Client: The target is a YciI family protein from Bacteroidota: MKEFMLLIRTQGDHLAELSPEQQQQHLKKVMTYMGGLMQSGKLNSAQPLDMEGVIISGAAGKLKDGPFNETKEVIAGYFLVQANSLEEAIQIAKENPVFEDGTGARIEVRPIKVMEGING

The starting binder is: NKKKKIKLIKSLLEDMLEFFKMFLKILIKILKYGDDDDKEEKIKKIFRIFASFLRYFGDQFLNILKRQ

Co-folded model of the target and the binder:
């Protein structure tokens, strides 16, 4: 199997718009999604990220920090999954409950770079 | 109201219990059917994932209670 990073990108805090009942339903869907991946051995790591943070940008000697633009996309969390191919990793991403709330979420699917051995 | 809040708490706890039962089933499968050479690493990995989710669940649980 190969490793793939799933970066969960949302328009701000998409959970803030949900009623308590909707938030509970979302959490149940997250449990089902994570549980399935755990049972099949396809989940290596997952973490939610806080909405607060800074972006450091510029060049050496002229670095600057700035707040997140709250009207812009943020990374709400990640899943590090194992899959046999990029196509399978994409299917895993499509099943993520973040898409069920109609919030303009996106999932960036990236293969983890594998270090090649030295031929010789 | 208080009745609605108690119903939400019960639902959340029932959902978490179901998730915990699934976690235990995975541990039992690793112990019974896993490769002896990597059992410890698989157990550590599944515990770390469960611990990460518990933090997420706790944060969301408290947030839901505050919004009532």
């Amino acid at each position: 199997m190969k490793e793939f990073m799933l970066l969960i990108r949302t328009q701000g805090d998409h959970l803030a718009e949900l009623s308590p009942e909707q938030q509970q339903q979302h959490l149940k869907k997250v449990m089902t999604y994570m549980g399935g991946l755990m049972q099949s051995g396809k989940l290596n790591s997952a973490q939610p990220l806080d909405m607060e943070g800074v972006i450091i940008s510029g060049a050496a000697g002229k670095l600057k920090d700035g707040p997140f633009n709250e009207t812009k996309e943020v990374i709400a969390g990640y899943f590090l999954v194992q899959a046999n191919s990029l196509e399978e990793a994409i299917q895993i991403a499509k099943e993520n409950p973040v898409f069920e709330d109609g919030t303009g979420a996106r999932i960036e699917v990236r293969p983890i770079k594998v270090m090649e051995g030295i031929n010789g | 109201n208080k009745k609605k809040k108690i119903k939400l708490i019960k639902s959340l706890l029932e959902d978490m219990l179901e998730f915990f039962k699934m976690f235990l089933k995975i541990l039992i499968k690793i112990l019974k059917y896993g490769d002896d050479d990597d059992k410890e690493e698989k157990i550590k990995k599944i515990f770390r994932i469960f611990a990460s989710f518990l933090r997420y669940f706790g944060d969301q649980f408290l947030n839901i209670l505050k919004r009532q």

Consultant: All structures and binding effects here are computed predictions, and none has been measured in an experiment.

Client: How does the binder fare with leucine in place of Met22 and valine in place of Ile26?

Consultant: It scores about level with the start, which remains the incumbent. Both positions, on the binder's first helix, let go of target Met38 but stay against target Gln39, and position 22 still meets target Gly35. These modest hydrophobic swaps seem to be tolerated.

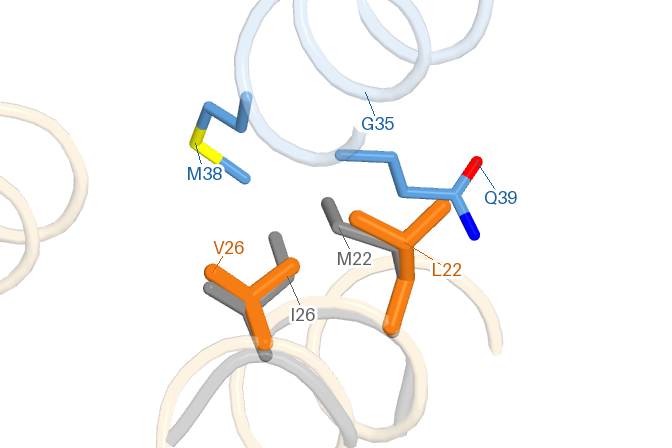
Leucine in place of Met22 and valine in place of Ile26, with old side chains gray, new ones orange, and target Gly35, Met38 and Gln39 blue. Throughout, dashed lines are the polar contacts of just the one model drawn; only those that persist from model to model count as bonds in the text.

Client: What about tyrosine in place of Phe57 and glutamine in place of Asn63, on the second helix?

Consultant: Predicted binding is essentially unchanged, so neither is kept. Tyrosine preserves an aromatic ring against target Leu27 and Met31. The longer glutamine forms a hydrogen bond to target Gln23, which asparagine only grazes, but the pair brings no net benefit.

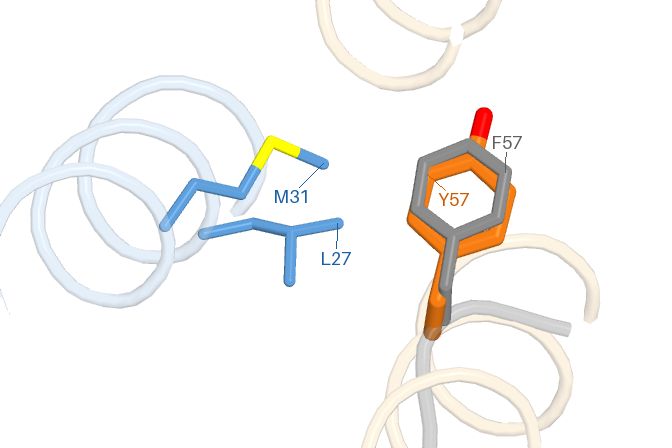
Tyrosine in place of Phe57, beside target Leu27 and Met31.

Client: And tyrosine in place of Leu8, with arginine in place of Gln68?

Consultant: That design scores far below the incumbent. Binder position 8 keeps target Pro20 but trades Gln24 for Glu21, while the arginine at the binder's tail only brushes Pro20. The bulky ring may fit poorly, though these small shifts don't explain so large a drop.

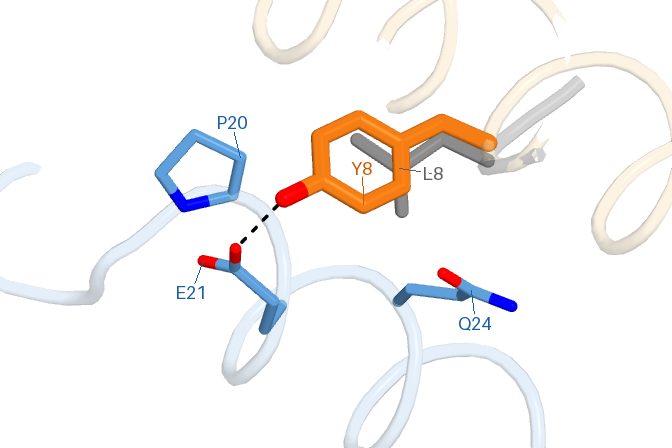
Tyrosine in place of Leu8, with target Pro20, Glu21 and Gln24.

Client: What happens with glutamate in place of both Phe57 and Arg67?

Consultant: The pair is predicted to destabilize the complex greatly. Binder position 57 nearly loses hold of target Leu27 and Met31, and position 67 gives up hydrogen bonds to target Gln23 and the Leu18 backbone. A carboxylate suits hydrophobic surfaces poorly and cannot donate hydrogen bonds as arginine does, so both mutations plausibly hurt.

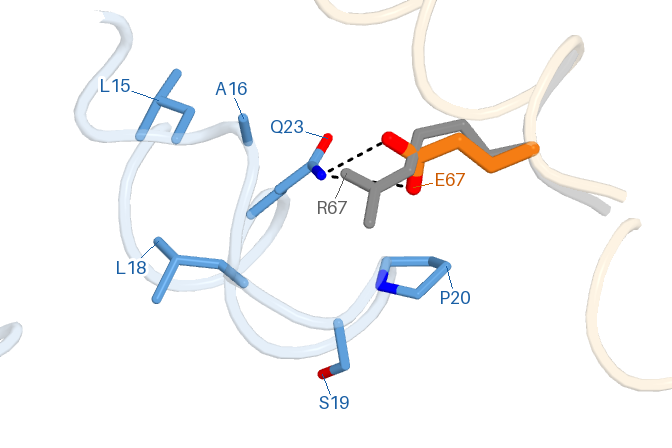
Glutamate in place of Arg67, near target Leu18, Pro20 and Gln23.

Client: How about asparagine in place of both Ile46 and Gln60?

Consultant: This design comes out ahead in the prediction and becomes the incumbent, carrying both mutations forward. Binder Asn46 largely withdraws from target Met38, while Asn60 stays on target Leu27. Elsewhere, binder Tyr56 gains target Leu15 and His26, and binder Leu12 gains Leu27. The helices may settle better against the target, but neither mutation can be credited alone.

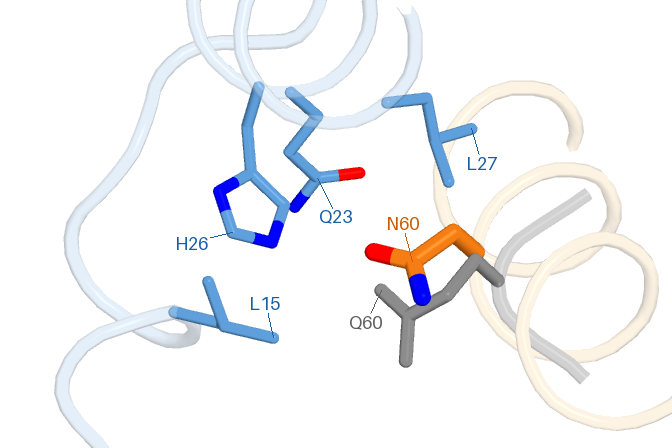
Asparagine in place of Gln60, among target Leu15, Gln23, His26 and Leu27.

Client: What of leucine in place of Ile49 and methionine in place of Phe53?

Consultant: The design is predicted to bind more tightly, and both mutations join the incumbent. Binder Leu49 keeps target Met38 and Leu43, exchanges Asn44 for Ser45, and adds Met34. Binder Met53 covers target Val30, Met31 and Met34, as the phenylalanine does. Leucine's different branching and methionine's flexibility may together match this methionine-rich patch more closely.

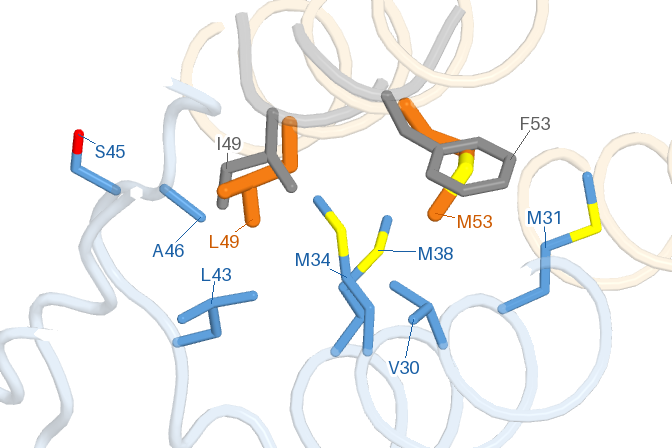
Leucine in place of Ile49 and methionine in place of Phe53, with target Val30, Met31, Met34, Met38 and Leu43.

Client: Suppose the binder has alanine in place of Phe19 and leucine in place of Asn63?

Consultant: A much weaker binder is expected. Binder Phe19 spans target Met31 and Met38, which alanine cannot reach. In the incumbent, Asn63 hydrogen-bonds to target Gln23, and leucine loses that link. Binder Met16, Leu49 and Met53 also shed contacts, suggesting that the ring supports the packing around it.

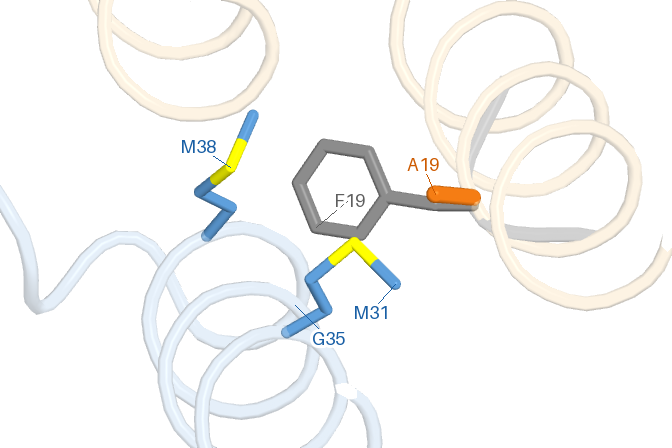
Alanine in place of Phe19, opposite target Met31, Gly35 and Met38.

Client: And alanine in place of both Phe23 and Ile26?

Consultant: It falls far behind in the prediction. Local contacts don't explain why: binder Ala26 still meets target Met38 and Gln39, and Ala23 rests on Met38, which the phenylalanine only skims. However, binder Leu49 loses target Met34 and binder Met53 loses target Val30, so removing bulk may shift how the helices sit.

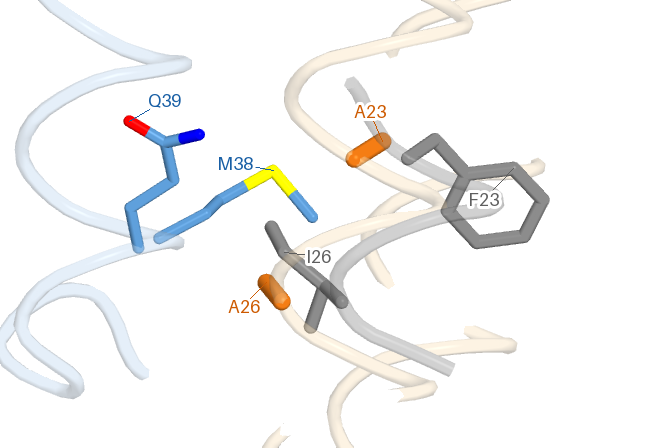
Alanine in place of Phe23 and Ile26, beside target Met38 and Gln39.

Client: What do glutamine in place of Lys29 and arginine in place of Lys45 do?

Consultant: They make little predicted difference, and the incumbent stays. Binder position 29 has no lasting contact with the target either way. Arginine at 45 reproduces lysine's packing and hydrogen bond with target Asn44, so either long, positively charged donor appears to serve.

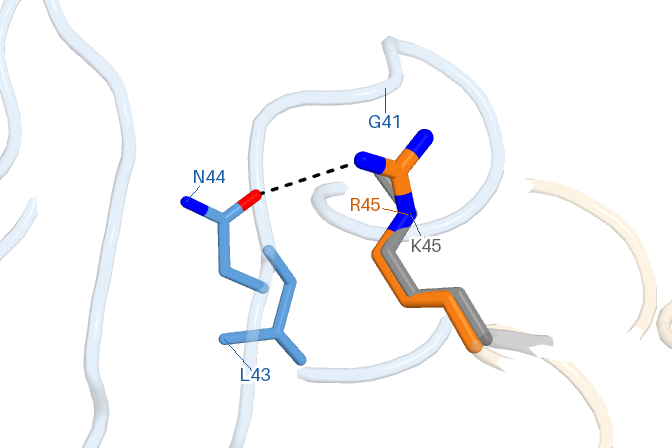
Arginine in place of Lys45, near target Gly41, Leu43 and Asn44.

Client: How does valine in place of Leu8 fare alongside phenylalanine in place of Met22?

Consultant: The design roughly ties with the incumbent and isn't adopted. Valine leaves target Pro20 and Glu21 and scarcely reaches Gln24. Phenylalanine holds target Gly35 and Gln39 but drops Met38, just as leucine does there. Those lost contacts look dispensable.

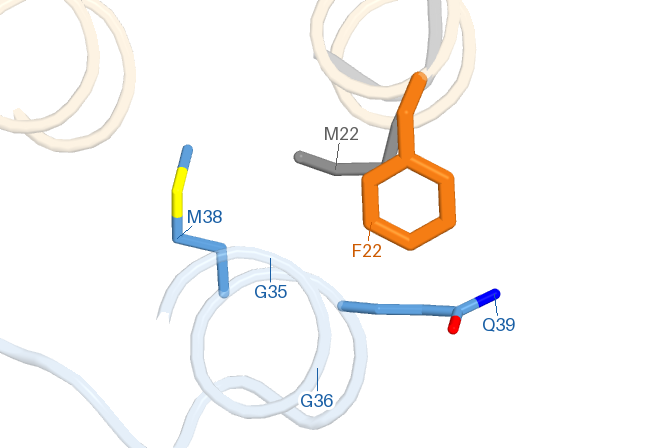
Phenylalanine in place of Met22, with target Gly35, Met38 and Gln39.

Client: What about phenylalanine in place of Ile26 and glutamine in place of Asn60?

Consultant: Binding is predicted to be far weaker. The ring keeps isoleucine's partners, target Met38 and Gln39, but binder Phe19, Leu49 and Met53 each lose a hydrophobic contact. Glutamine stays on target Leu27 without asparagine's hydrogen bond to Gln23. Extra bulk at 26 may disturb the central packing, and the missing bond could contribute.

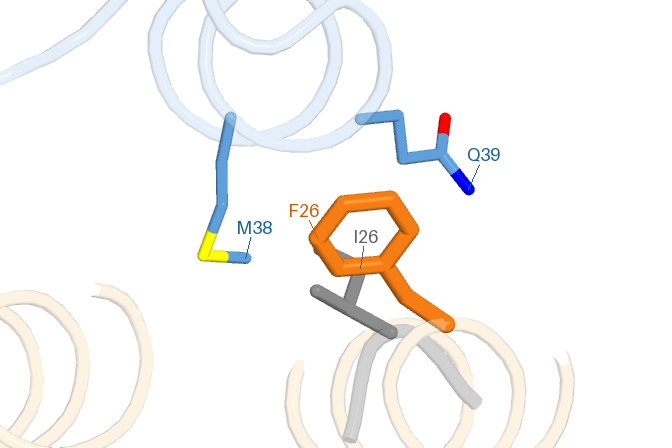
Phenylalanine in place of Ile26, beside target Met38 and Gln39.

Client: And glutamine in place of Asn46, with arginine in place of Tyr56?

Consultant: This one scores below the incumbent. Binder position 46 remains only marginally in touch with target Met38. Arginine keeps target Pro48 and picks up Met34, but forfeits tyrosine's hydrogen bond to His26 and its packing against Leu27 and Val30. Losing the ring and its hydroxyl is the likelier cause.

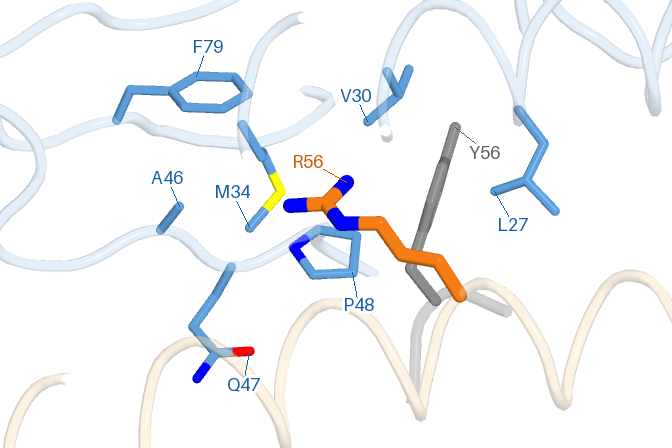
Arginine in place of Tyr56, among target Leu27, Val30, Met34 and Pro48.

Client: What follows from alanine in place of Arg55 and histidine in place of Ile64?

Consultant: The prediction is a strongly destabilized complex. Alanine removes the hydrogen bond to target Gln47. Histidine bonds to the backbone of target Pro20 but abandons isoleucine's seat on Gln23 and Gln24. Binder Asn60, Asn63 and Arg67 each lose a hydrogen bond too, so the new bond probably cannot repay the disrupted network.

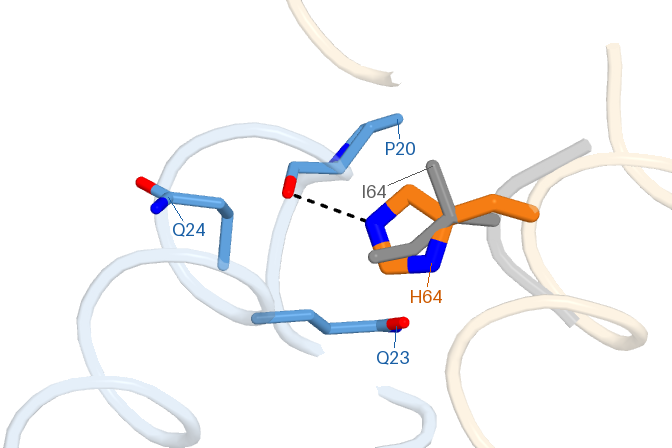
Histidine in place of Ile64, near target Pro20, Gln23 and Gln24.

Client: How about asparagine in place of Leu12 and isoleucine in place of Leu13?

Consultant: The design comes out behind in the prediction. Binder position 12 still lies against target Gln24, and 13 stays off the interface. Binder Lys45, Asn60 and Arg67, on the other helix, lose hydrogen bonds to the target, so the effect may be indirect.

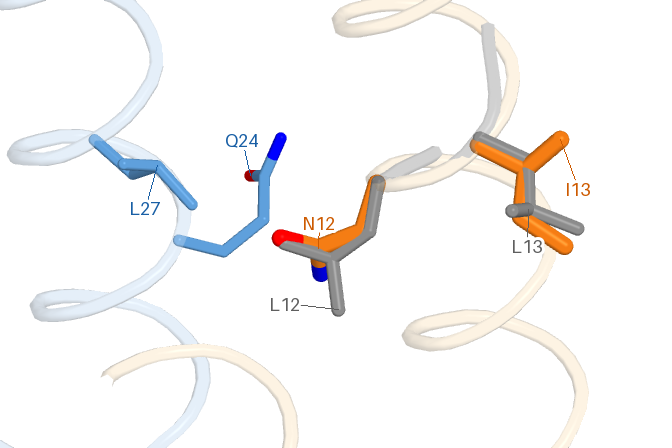
Asparagine in place of Leu12 and isoleucine in place of Leu13, with target Gln24 and Leu27.

Client: And asparagine in place of Met16, with tryptophan in place of Ile26?

Consultant: That is expected to be a far weaker binder. The short, polar asparagine nearly loses methionine's contact with target Met31. Tryptophan adds target Gly41 to Met38 and Gln39, yet binder Leu49 and Met53 slip off target Met34 and Val30, respectively. The same losses accompany alanine and phenylalanine at 26, hinting that a medium size fits best.

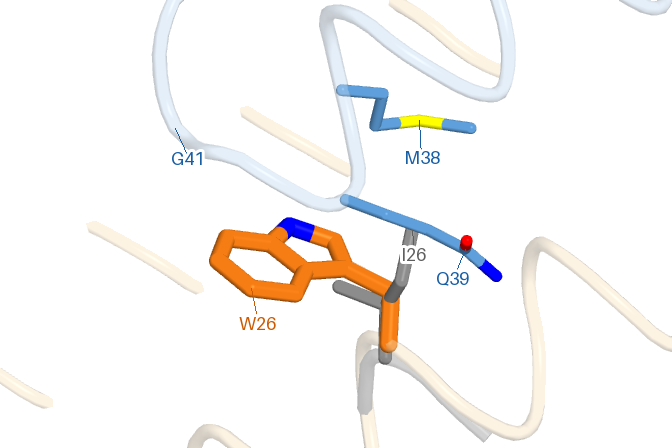
Tryptophan in place of Ile26, beside target Met38, Gln39 and Gly41.

Client: What happens with glutamate in place of Met16 and serine in place of Phe57?

Consultant: The design is predicted to bind more weakly. Glutamate still meets target Met31, but brings a charge to a nonpolar side chain. Serine keeps target Leu27 and loses Met31. Poorer hydrophobic cover is a plausible reason, along with the hydrogen bonds to target Gln23 that binder Asn60 and Asn63 lose.

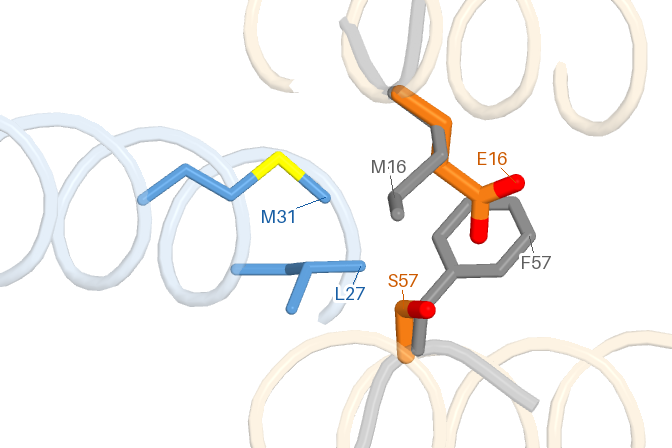
Serine in place of Phe57 and glutamate in place of Met16, with target Leu27 and Met31.

Client: What of asparagine in place of Arg55 and isoleucine in place of Tyr56?

Consultant: Together they score below the incumbent. Asparagine seems too short to keep arginine's hydrogen bond to target Gln47. Isoleucine retains only target Pro48, giving up His26, Leu27 and Val30, which again suggests that tyrosine's reach matters.

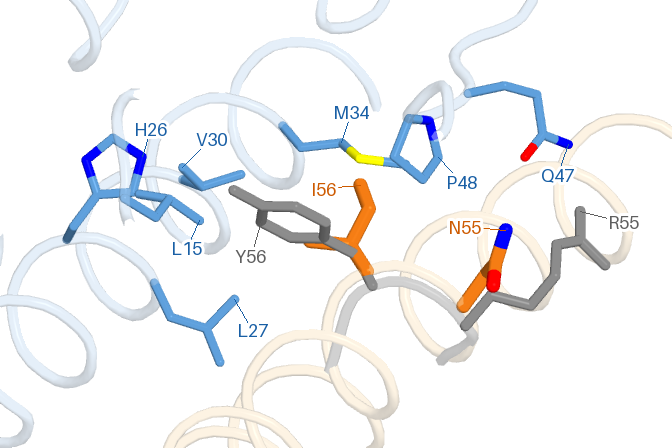
Isoleucine in place of Tyr56 and asparagine in place of Arg55, among target His26, Leu27, Val30, Gln47 and Pro48.

Client: And isoleucine in place of Met22, with threonine in place of Leu49?

Consultant: The prediction puts it far behind. Of leucine's partners on the target, threonine keeps Ser45 and loses the hydrophobic Met34, Met38 and Leu43. Isoleucine at 22 drops Met38 too, but so do the tolerated leucine and phenylalanine, making the small, polar threonine the main suspect.

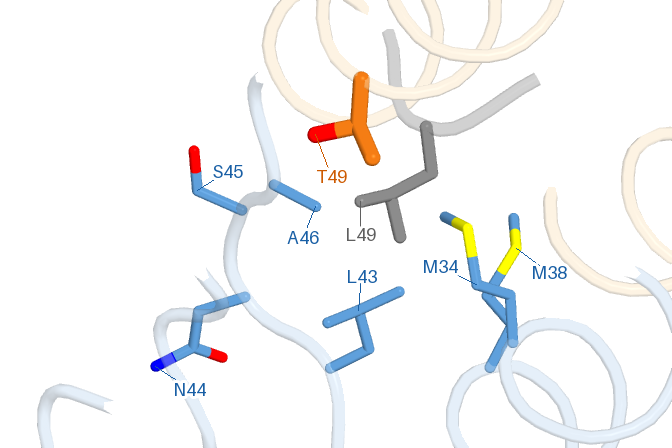
Threonine in place of Leu49, near target Met34, Met38, Leu43 and Ser45.

Client: Which design is best overall?

Consultant: The one with asparagine in place of Ile46 and Gln60, leucine in place of Ile49 and methionine in place of Phe53. It scores far above the start, and its interface is predicted with confidence.

Its sequence is: NKKKKIKLIKSLLEDMLEFFKMFLKILIKILKYGDDDDKEEKIKKNFRLFASMLRYFGDNFLNILKRQ

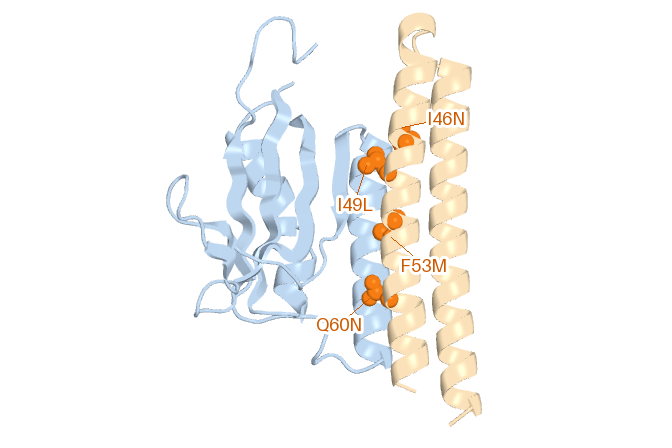
The whole final complex, with the target pale blue, the binder pale orange and side chains that differ from the start as orange spheres.

Client: So what does this target want from a binder?

Consultant: The predictions favor a hydrophobic center over target Leu27, Val30, Met31, Met34 and Met38, supplied by binder Met16, Phe19, Leu49, Met53 and an aromatic ring at 57. Binder Tyr56 adds both packing and a hydrogen bond to target His26, while position 26 suits a medium, branched side chain.

Around that center they favor hydrogen-bonding side chains: binder Asn60, Asn63 and Arg67 toward target Gln23, binder Arg55 toward target Gln47, and lysine or arginine at 45 toward target Asn44. Binder position 22 accepts several hydrophobic shapes.

They disfavor small or charged replacements in the center, alanine or aromatics at 26, and possibly a large ring at 8. Because the mutations come in pairs, each of these single-position preferences remains an inference.